# Side-chain edits in a minibinder against a RelE/ParE family toxin

The target was a bacterial type II toxin-antitoxin system RelE/ParE family toxin.

Target sequence: MIRSFKDKTTEAVSTGKAPKGFPADLLRTAQRKLFMLDNATELMDLGVPPGNRLEALKGDRAGQYSIRINEQFRVCFRWTDGGADDVEITDYH

Starting binder sequence: SREPYRRMSLEELYRLAARGKARKERYEARVRELEARLAELQRRGASEDEVFATEMQITFAQLNAAKGARSHMMAMEEIERQLQ

This is the structural model for those sequences.
């Protein structure tokens, strides 16, 4: 379950809206990933399908996880108590 | 977490494993049904909204299949641990 978004762009995408500057060809894929995150009850639920590439992040993002949107973009989040916080779509390349 | 599984009896673990496997198989079958529906929608040129709604149903079914598979795997691993 998504409990909070880090920014308004990610929140808008979760509702199917493409904010100014958001790549329109990524909208549906990003929306699907956010839907999957909202419906996860355990972190390891997000390990399927394998294309999610669920990863624990390091360095400046230690304590966060990500799932893949494409080669360039990921959904990053914190996971506690069966929910996701500070959910954001990030250019992670 | 393995902690809930370590508190279960072998009888409870076998029942949980069976339920997990059944959930996995049920939702995998659902994915196959929805993929066939998606292919039909795409072939007849259905609306982008109808295609996307079906893709979302596939995503939900895949998630539930994964939950069942994980529950089955965790229960079976604990059964093996207790039988050592």
């Amino acid at each position: 379950m998504i409990r909070s978004f880090k920014d308004k762009t990610t929140e808008a995408v979760s509702t199917g809206k493409a904010p100014k500057g958001f790549p329109a060809d990524l909208l549906r894929t990003a929306q699907r990933k956010l839907f999957m995150l909202d419906n996860a009850t355990e972190l390891m639920d997000l390990g399927v399908p394998p294309g999610n590439r669920l990863e624990a992040l390091k360095g400046d993002r230690a304590g966060q996880y990500s799932i893949r949107i494409n080669e360039q973009f990921r959904v990053c989040f914190r996971w506690t108590d069966g929910g996701a916080d500070d959910v954001e779509i990030t250019d992670y390349h | 977490s393995r902690e809930p599984y370590r508190r279960m009896s072998l009888e409870e673990l076998y029942r949980l494993a069976a339920r997990g496997k059944a959930r996995k198989e049920r939702y995998e079958a659902r994915v196959r049904e929805l993929e066939a529906r998606l292919a039909e929608l795409q072939r007849r040129g259905a609306s982008e909204d109808e295609v996307f709604a079906t893709e979302m149903q596939i995503t939900f079914a895949q998630l539930n299949a994964a939950k069942g598979a994980r529950s089955h795997m965790m229960a079976m691993e604990e059964i093996e641990r207790q039988l050592q």

All structures and changes in binding described here were predicted by computation, and none was measured.

## Phe52Leu

Phe52Leu, in the binder's third helix, had a strongly negative predicted effect relative to the starting design. The phenylalanine had rested against target Arg28 and Gln31, and with leucine the binder could not be placed reliably. A flat ring probably covered these long side chains better than a smaller, branched group could.

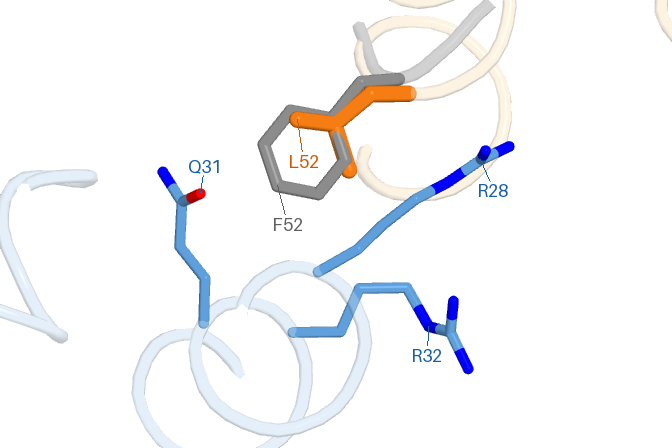
Phe52Leu is shown with the old side chain in gray, the new one in orange and target Arg28, Gln31 and Arg32 in blue. In every panel, a dashed line is a polar contact in that particular model; the description keeps to bonds found in a majority of the models.

## Phe60Ile, Lys67Gln and Arg70Ile

The predicted effect of combining Phe60Ile, Lys67Gln and Arg70Ile was strongly negative. Binder Phe60 had touched target Phe35, Lys67 had hydrogen-bonded to the backbone of target Asn39, and Lys67 and Arg70 had formed salt bridges with target Asp45 and Glu42, respectively. The mutant gave no dependable complex, and no single edit could be blamed.

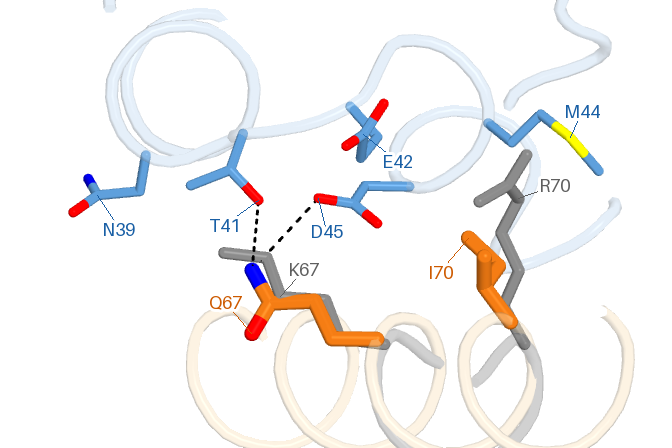
Lys67Gln and Arg70Ile are shown with target Asn39, Thr41, Glu42, Met44 and Asp45.

## Lys67Thr

Lys67Thr alone had a negative predicted effect, and the binder's placement became uncertain. Threonine is uncharged and short, so it could not keep the salt bridge to target Asp45 and probably could not reach the Asn39 backbone. The starting design remained the incumbent.

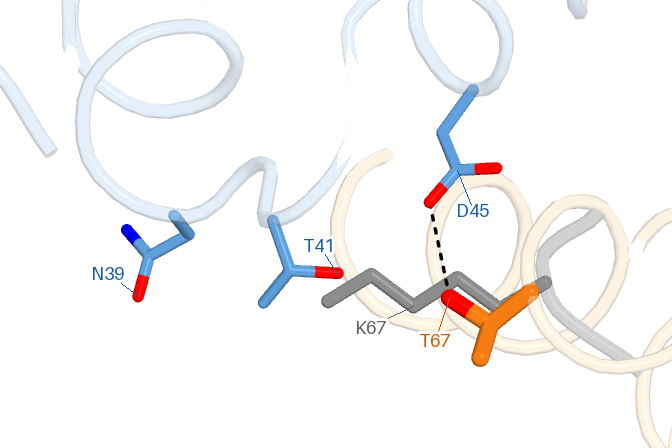
Lys67Thr appears beside target Asn39, Thr41 and Asp45.

## Arg70Thr

For Arg70Thr the predicted effect was positive, and this mutant became the incumbent. Arginine had paired with target Glu42 and lain against Met44. Threonine gave up the salt bridge but packed against both residues and hydrogen-bonded to target Asp45, suggesting that a compact polar group suited the site.

Elsewhere, binder Ser1 gained a backbone hydrogen bond to target Glu42, while binder Glu55 and Gln62 gained packing against target Arg32 and Pro49, respectively. Binder Leu63 and Lys67 stopped packing against Asp45.

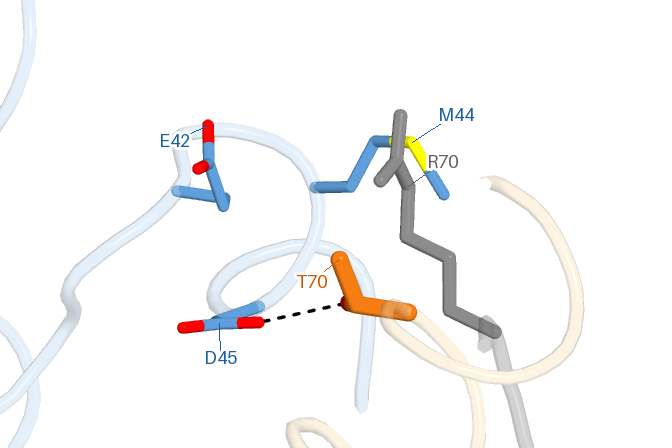
Arg70Thr is drawn with target Glu42, Met44 and Asp45.

## Ala66His

Ala66His, made on the new incumbent, had a negative predicted effect. Histidine met the same target residues as alanine, Asp45 and Val48. Binder Leu63 and Lys67 regained packing against Asp45, but Ser1 lost its hydrogen bond, and Phe52 and Glu55 lost their packing against target Arg32. The larger ring may have nudged the whole helix out of position.

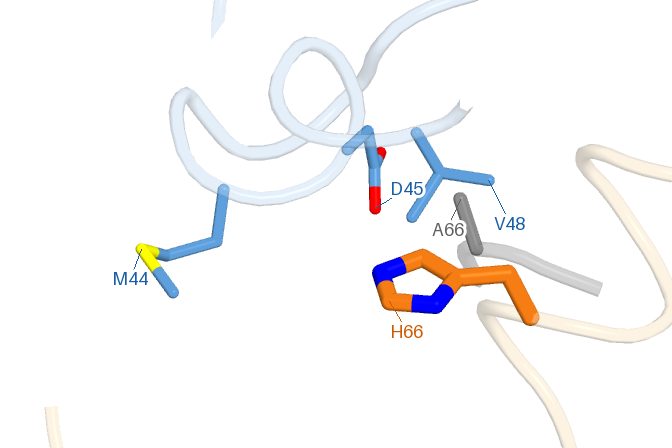
Ala66His is shown near target Met44, Asp45 and Val48.

## Phe52His, Met56Leu and Thr59Phe

Together, Phe52His, Met56Leu and Thr59Phe produced a large negative predicted effect. The original residues had followed a target helix, with Phe52 against Arg28, Gln31 and Arg32, Met56 against Arg32 and Phe35, and Thr59 against Phe35 and Met36. No reliable binding arrangement emerged. Reshaping successive turns of the binder helix probably spoiled their fit, though each edit's share was unknown.

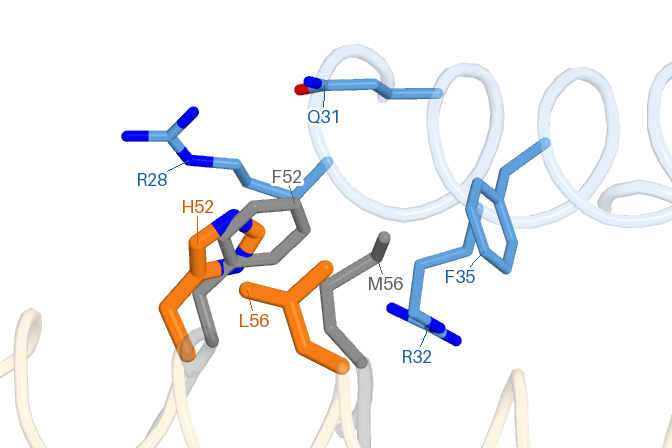
Phe52His and Met56Leu are overlaid on the earlier design's pose, beside target Arg28, Gln31, Arg32 and Phe35.

## Phe52His, Thr59Ser and Thr70Arg

The mutant carrying Phe52His, Thr59Ser and Thr70Arg showed a strongly negative predicted effect, and its position on the target was unresolved. It had a more polar ring where the binder had met target Arg28, and it lacked the threonine methyl at the position facing Phe35 and Met36. It also undid the favorable Arg70Thr edit. Any of these could have contributed.

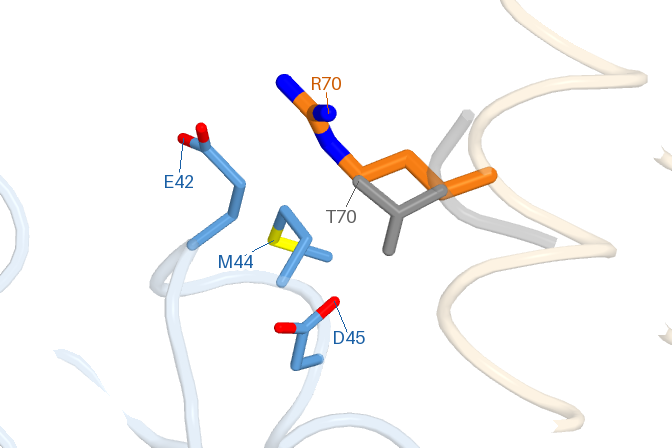
Thr70Arg appears with target Glu42, Met44 and Asp45.

## Ala66Val

With Ala66Val, the predicted effect was strongly negative. Alanine had sat against target Asp45 and Val48, whereas the valine mutant had no trustworthy placement. Taken with the histidine result, this suggested there was little spare room. Valine branches next to the backbone, which may have made its bulk especially hard to turn aside.

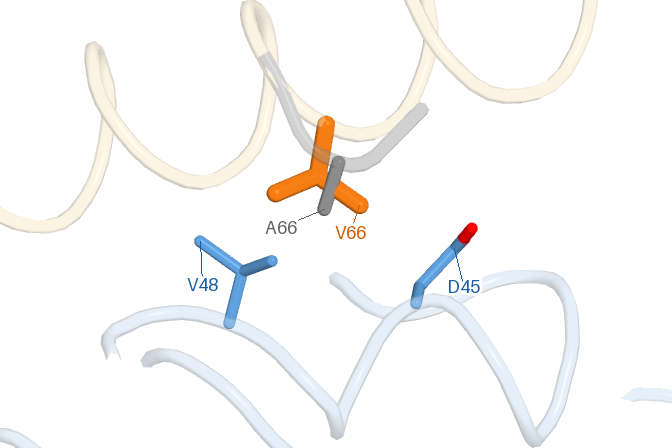
Ala66Val is drawn beside target Asp45 and Val48.

## Lys67Gly

A large negative predicted effect followed Lys67Gly. In the incumbent, the lysine's remaining contact was its hydrogen bond to the backbone of target Asn39, and without the side chain no convincing complex was obtained. Glycine's flexibility may also have destabilized the binder helix.

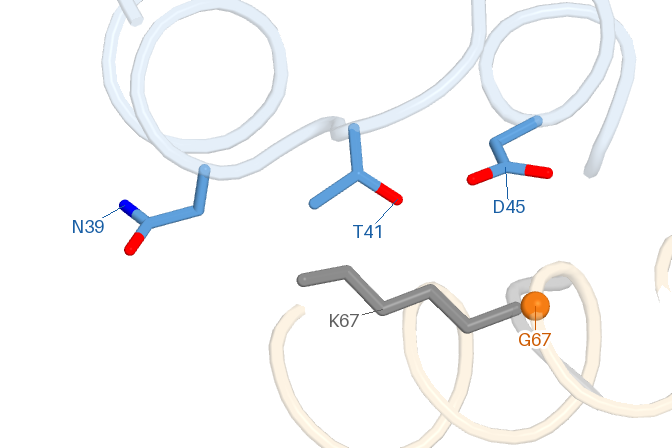
Lys67Gly is shown with target Asn39, Thr41 and Asp45.

## Phe60Ala

Phe60Ala had a positive predicted effect and joined Arg70Thr in the incumbent. The phenylalanine had only grazed target Phe35, whereas alanine packed against it, and binder Leu63 gained contact with target Ala40. Removing a bulky ring that contributed little probably let the two surfaces settle together.

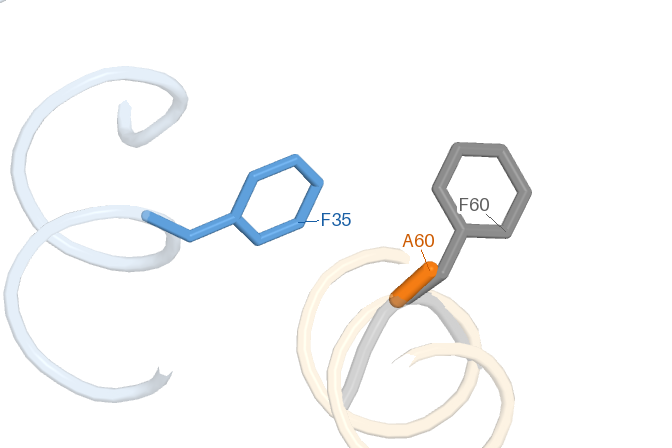
Phe60Ala appears next to target Phe35.

## Lys67Arg

The predicted effect of Lys67Arg was negative. Arginine kept both the positive charge and the hydrogen bond to the backbone of target Asn39, so the contacts did not explain the decline. Charge and that bond alone were apparently not enough to match lysine.

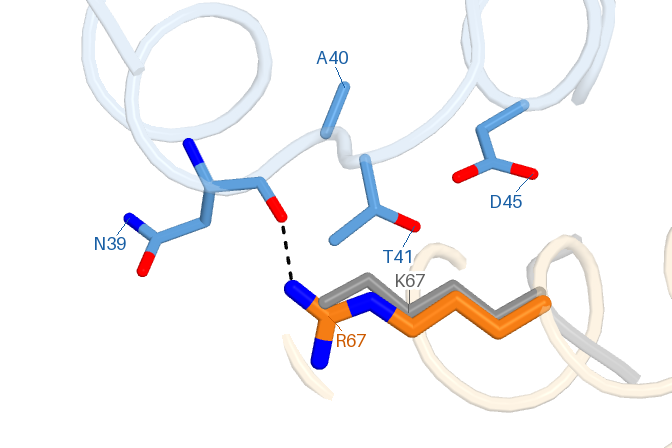
Lys67Arg is drawn with target Asn39, Ala40, Thr41 and Asp45.

## Gln62Glu

Gln62Glu was roughly neutral in its predicted effect and was not carried forward. Both side chains lay against Pro49 in a target loop. They are nearly the same shape, so this contact probably depended more on packing than on charge.

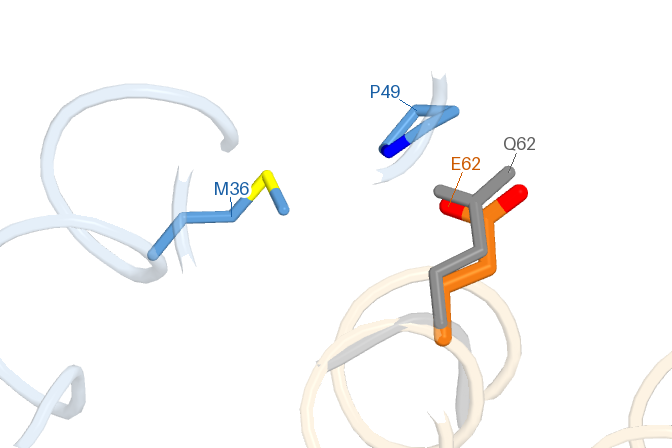
Gln62Glu is shown near target Met36 and Pro49.

## Arg19Glu, Ser71Ile and Met73Phe

Arg19Glu, Ser71Ile and Met73Phe jointly had a positive predicted effect, and all three entered the incumbent. Binder positions 19, in the second helix, and 71, in the third, made no persistent target contact before or after. Phe73 packed against target Met44, as the methionine had.

An aromatic ring can be a good partner for methionine, and the other edits might have acted within the binder. However, the contact partners were unchanged, and the gain could not be assigned to any one edit.

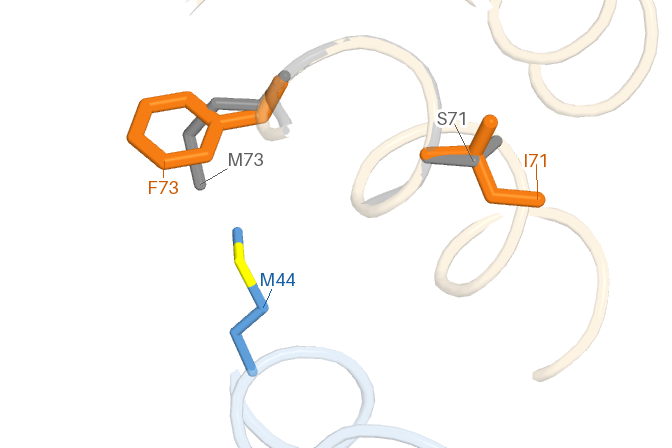
Met73Phe and Ser71Ile are drawn with target Met44.

## Phe52Arg

For Phe52Arg the predicted effect was strongly negative. Phenylalanine had spanned target Arg28, Gln31 and Arg32, but arginine touched only Arg28, bringing like charges close together. Binder Met56 also lost contact with target Arg32, and binder Leu63 with target Ala40. Repulsion probably compounded the loss of the ring.

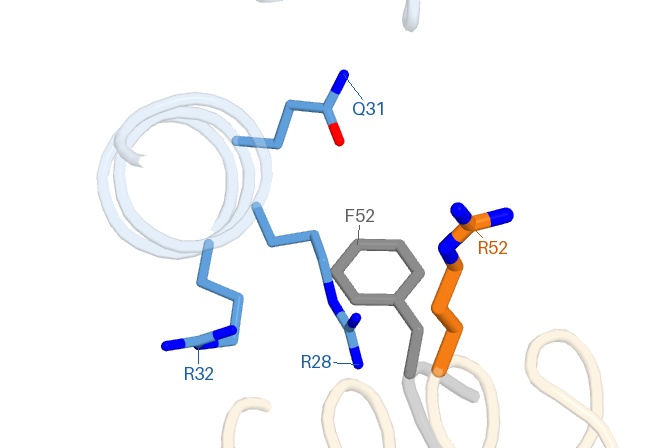
Phe52Arg appears beside target Arg28, Gln31 and Arg32.

## Phe52His, Thr59Ser and Thr70Ala

Combining Phe52His, Thr59Ser and Thr70Ala gave a large negative predicted effect, with no dependable bound structure. Alanine could not supply the hydrogen bond from binder Thr70 to target Asp45, and serine offered less surface for target Arg32, Phe35 and Met36. Replacing Phe52 was a plausible cause given the single edits there, but histidine was never tested alone.

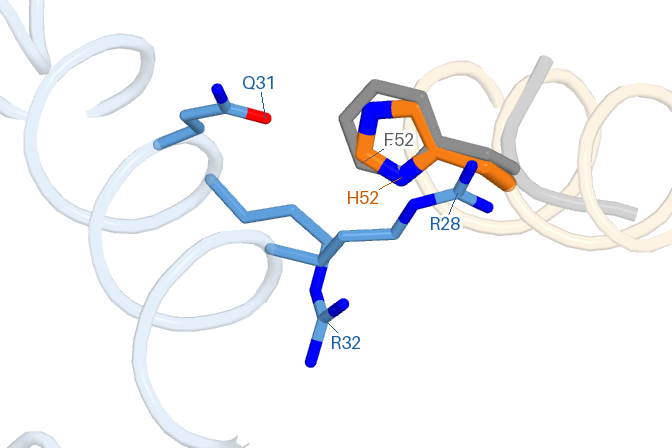
Phe52His is shown with target Arg28, Gln31 and Arg32.

## Phe52Tyr, Glu55Ala and Lys67Thr

The predicted effect of Phe52Tyr, Glu55Ala and Lys67Thr was strongly negative, and the binding geometry was uncertain. The edits added a hydroxyl to the ring, removed the acid that had paired with target Arg32, and replaced the lysine that had reached target Asn39. Lys67Thr had already been unfavorable alone, so this mutant did not establish whether tyrosine or alanine was tolerated.

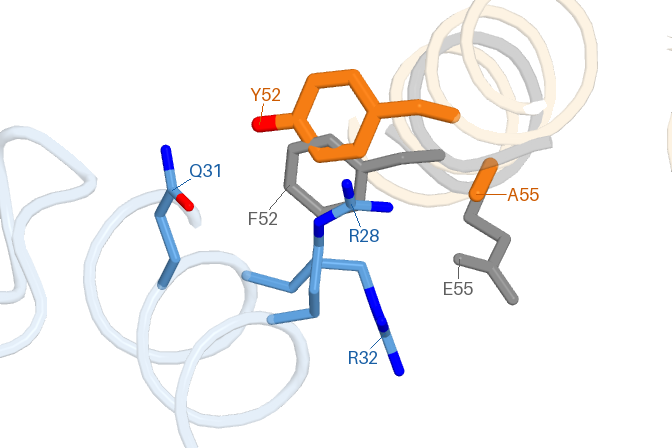
Phe52Tyr and Glu55Ala are superimposed on the earlier design's pose, with target Arg28, Gln31 and Arg32.

## Leu63Phe

Leu63Phe brought a strongly negative predicted effect. Leucine had touched target Asn39 and Ala40, and phenylalanine reached Met36 and Asp45 as well. However, binder Lys67 traded its bond to the Asn39 backbone for one to target Thr41, while binder Phe52 and Ala66 lost contact with target Arg32 and Asp45, respectively. The ring seemed to gain local contacts at the expense of the wider fit.

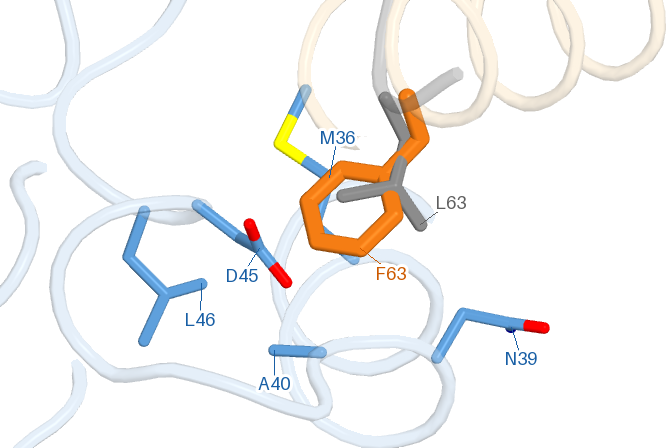
Leu63Phe is drawn among target Met36, Asn39, Ala40, Asp45 and Leu46.

## Glu48Asp

Glu48Asp had an essentially neutral predicted effect, leaving the incumbent in place. Either acid only brushed target Arg28, so shortening this peripheral side chain probably disturbed little.

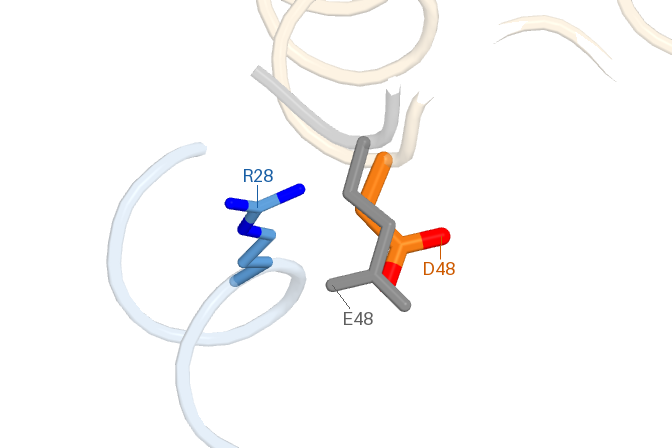
Glu48Asp appears near target Arg28.

## The resulting design

The best design carried Arg19Glu, Phe60Ala, Arg70Thr, Ser71Ile and Met73Phe. Their combined predicted effect relative to the start was strongly positive, and the interface was modelled with confidence.

Final binder sequence: SREPYRRMSLEELYRLAAEGKARKERYEARVRELEARLAELQRRGASEDEVFATEMQITAAQLNAAKGATIHFMAMEEIERQLQ

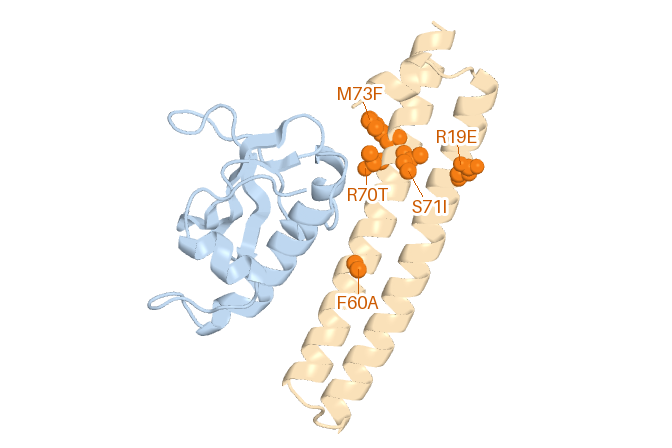
The whole final complex is shown with the target in pale blue, the binder in pale orange and the side chains that differ from the start as orange spheres.

## What the predictions favored for this target

The predictions favored an interface carried by one face of the binder's third helix. At one end, Phe52 laid a nonpolar aromatic ring across target Arg28, Gln31 and Arg32. Acidic Glu55 paired with Arg32, while flexible Met56 and compact Thr59 covered the area around target Phe35, although these three were never edited singly.

In the middle, the preference was for modest size, with alanine at binder positions 60 and 66 and leucine at 63. Farther along, Lys67 reached the backbone of target Asn39, and the short, polar Thr70 hydrogen-bonded to target Asp45. Hydrophobic Phe73 and Met74 on the binder covered target Met44, though their individual contributions were not isolated. Binder positions 48 and 62 tolerated conservative swaps.

The predictions argued against leucine or a positive charge at binder position 52, extra bulk at 60, 63 or 66, and replacing Lys67, even with arginine. Side chains that let the whole helix fit appeared to matter more than an additional local contact or salt bridge.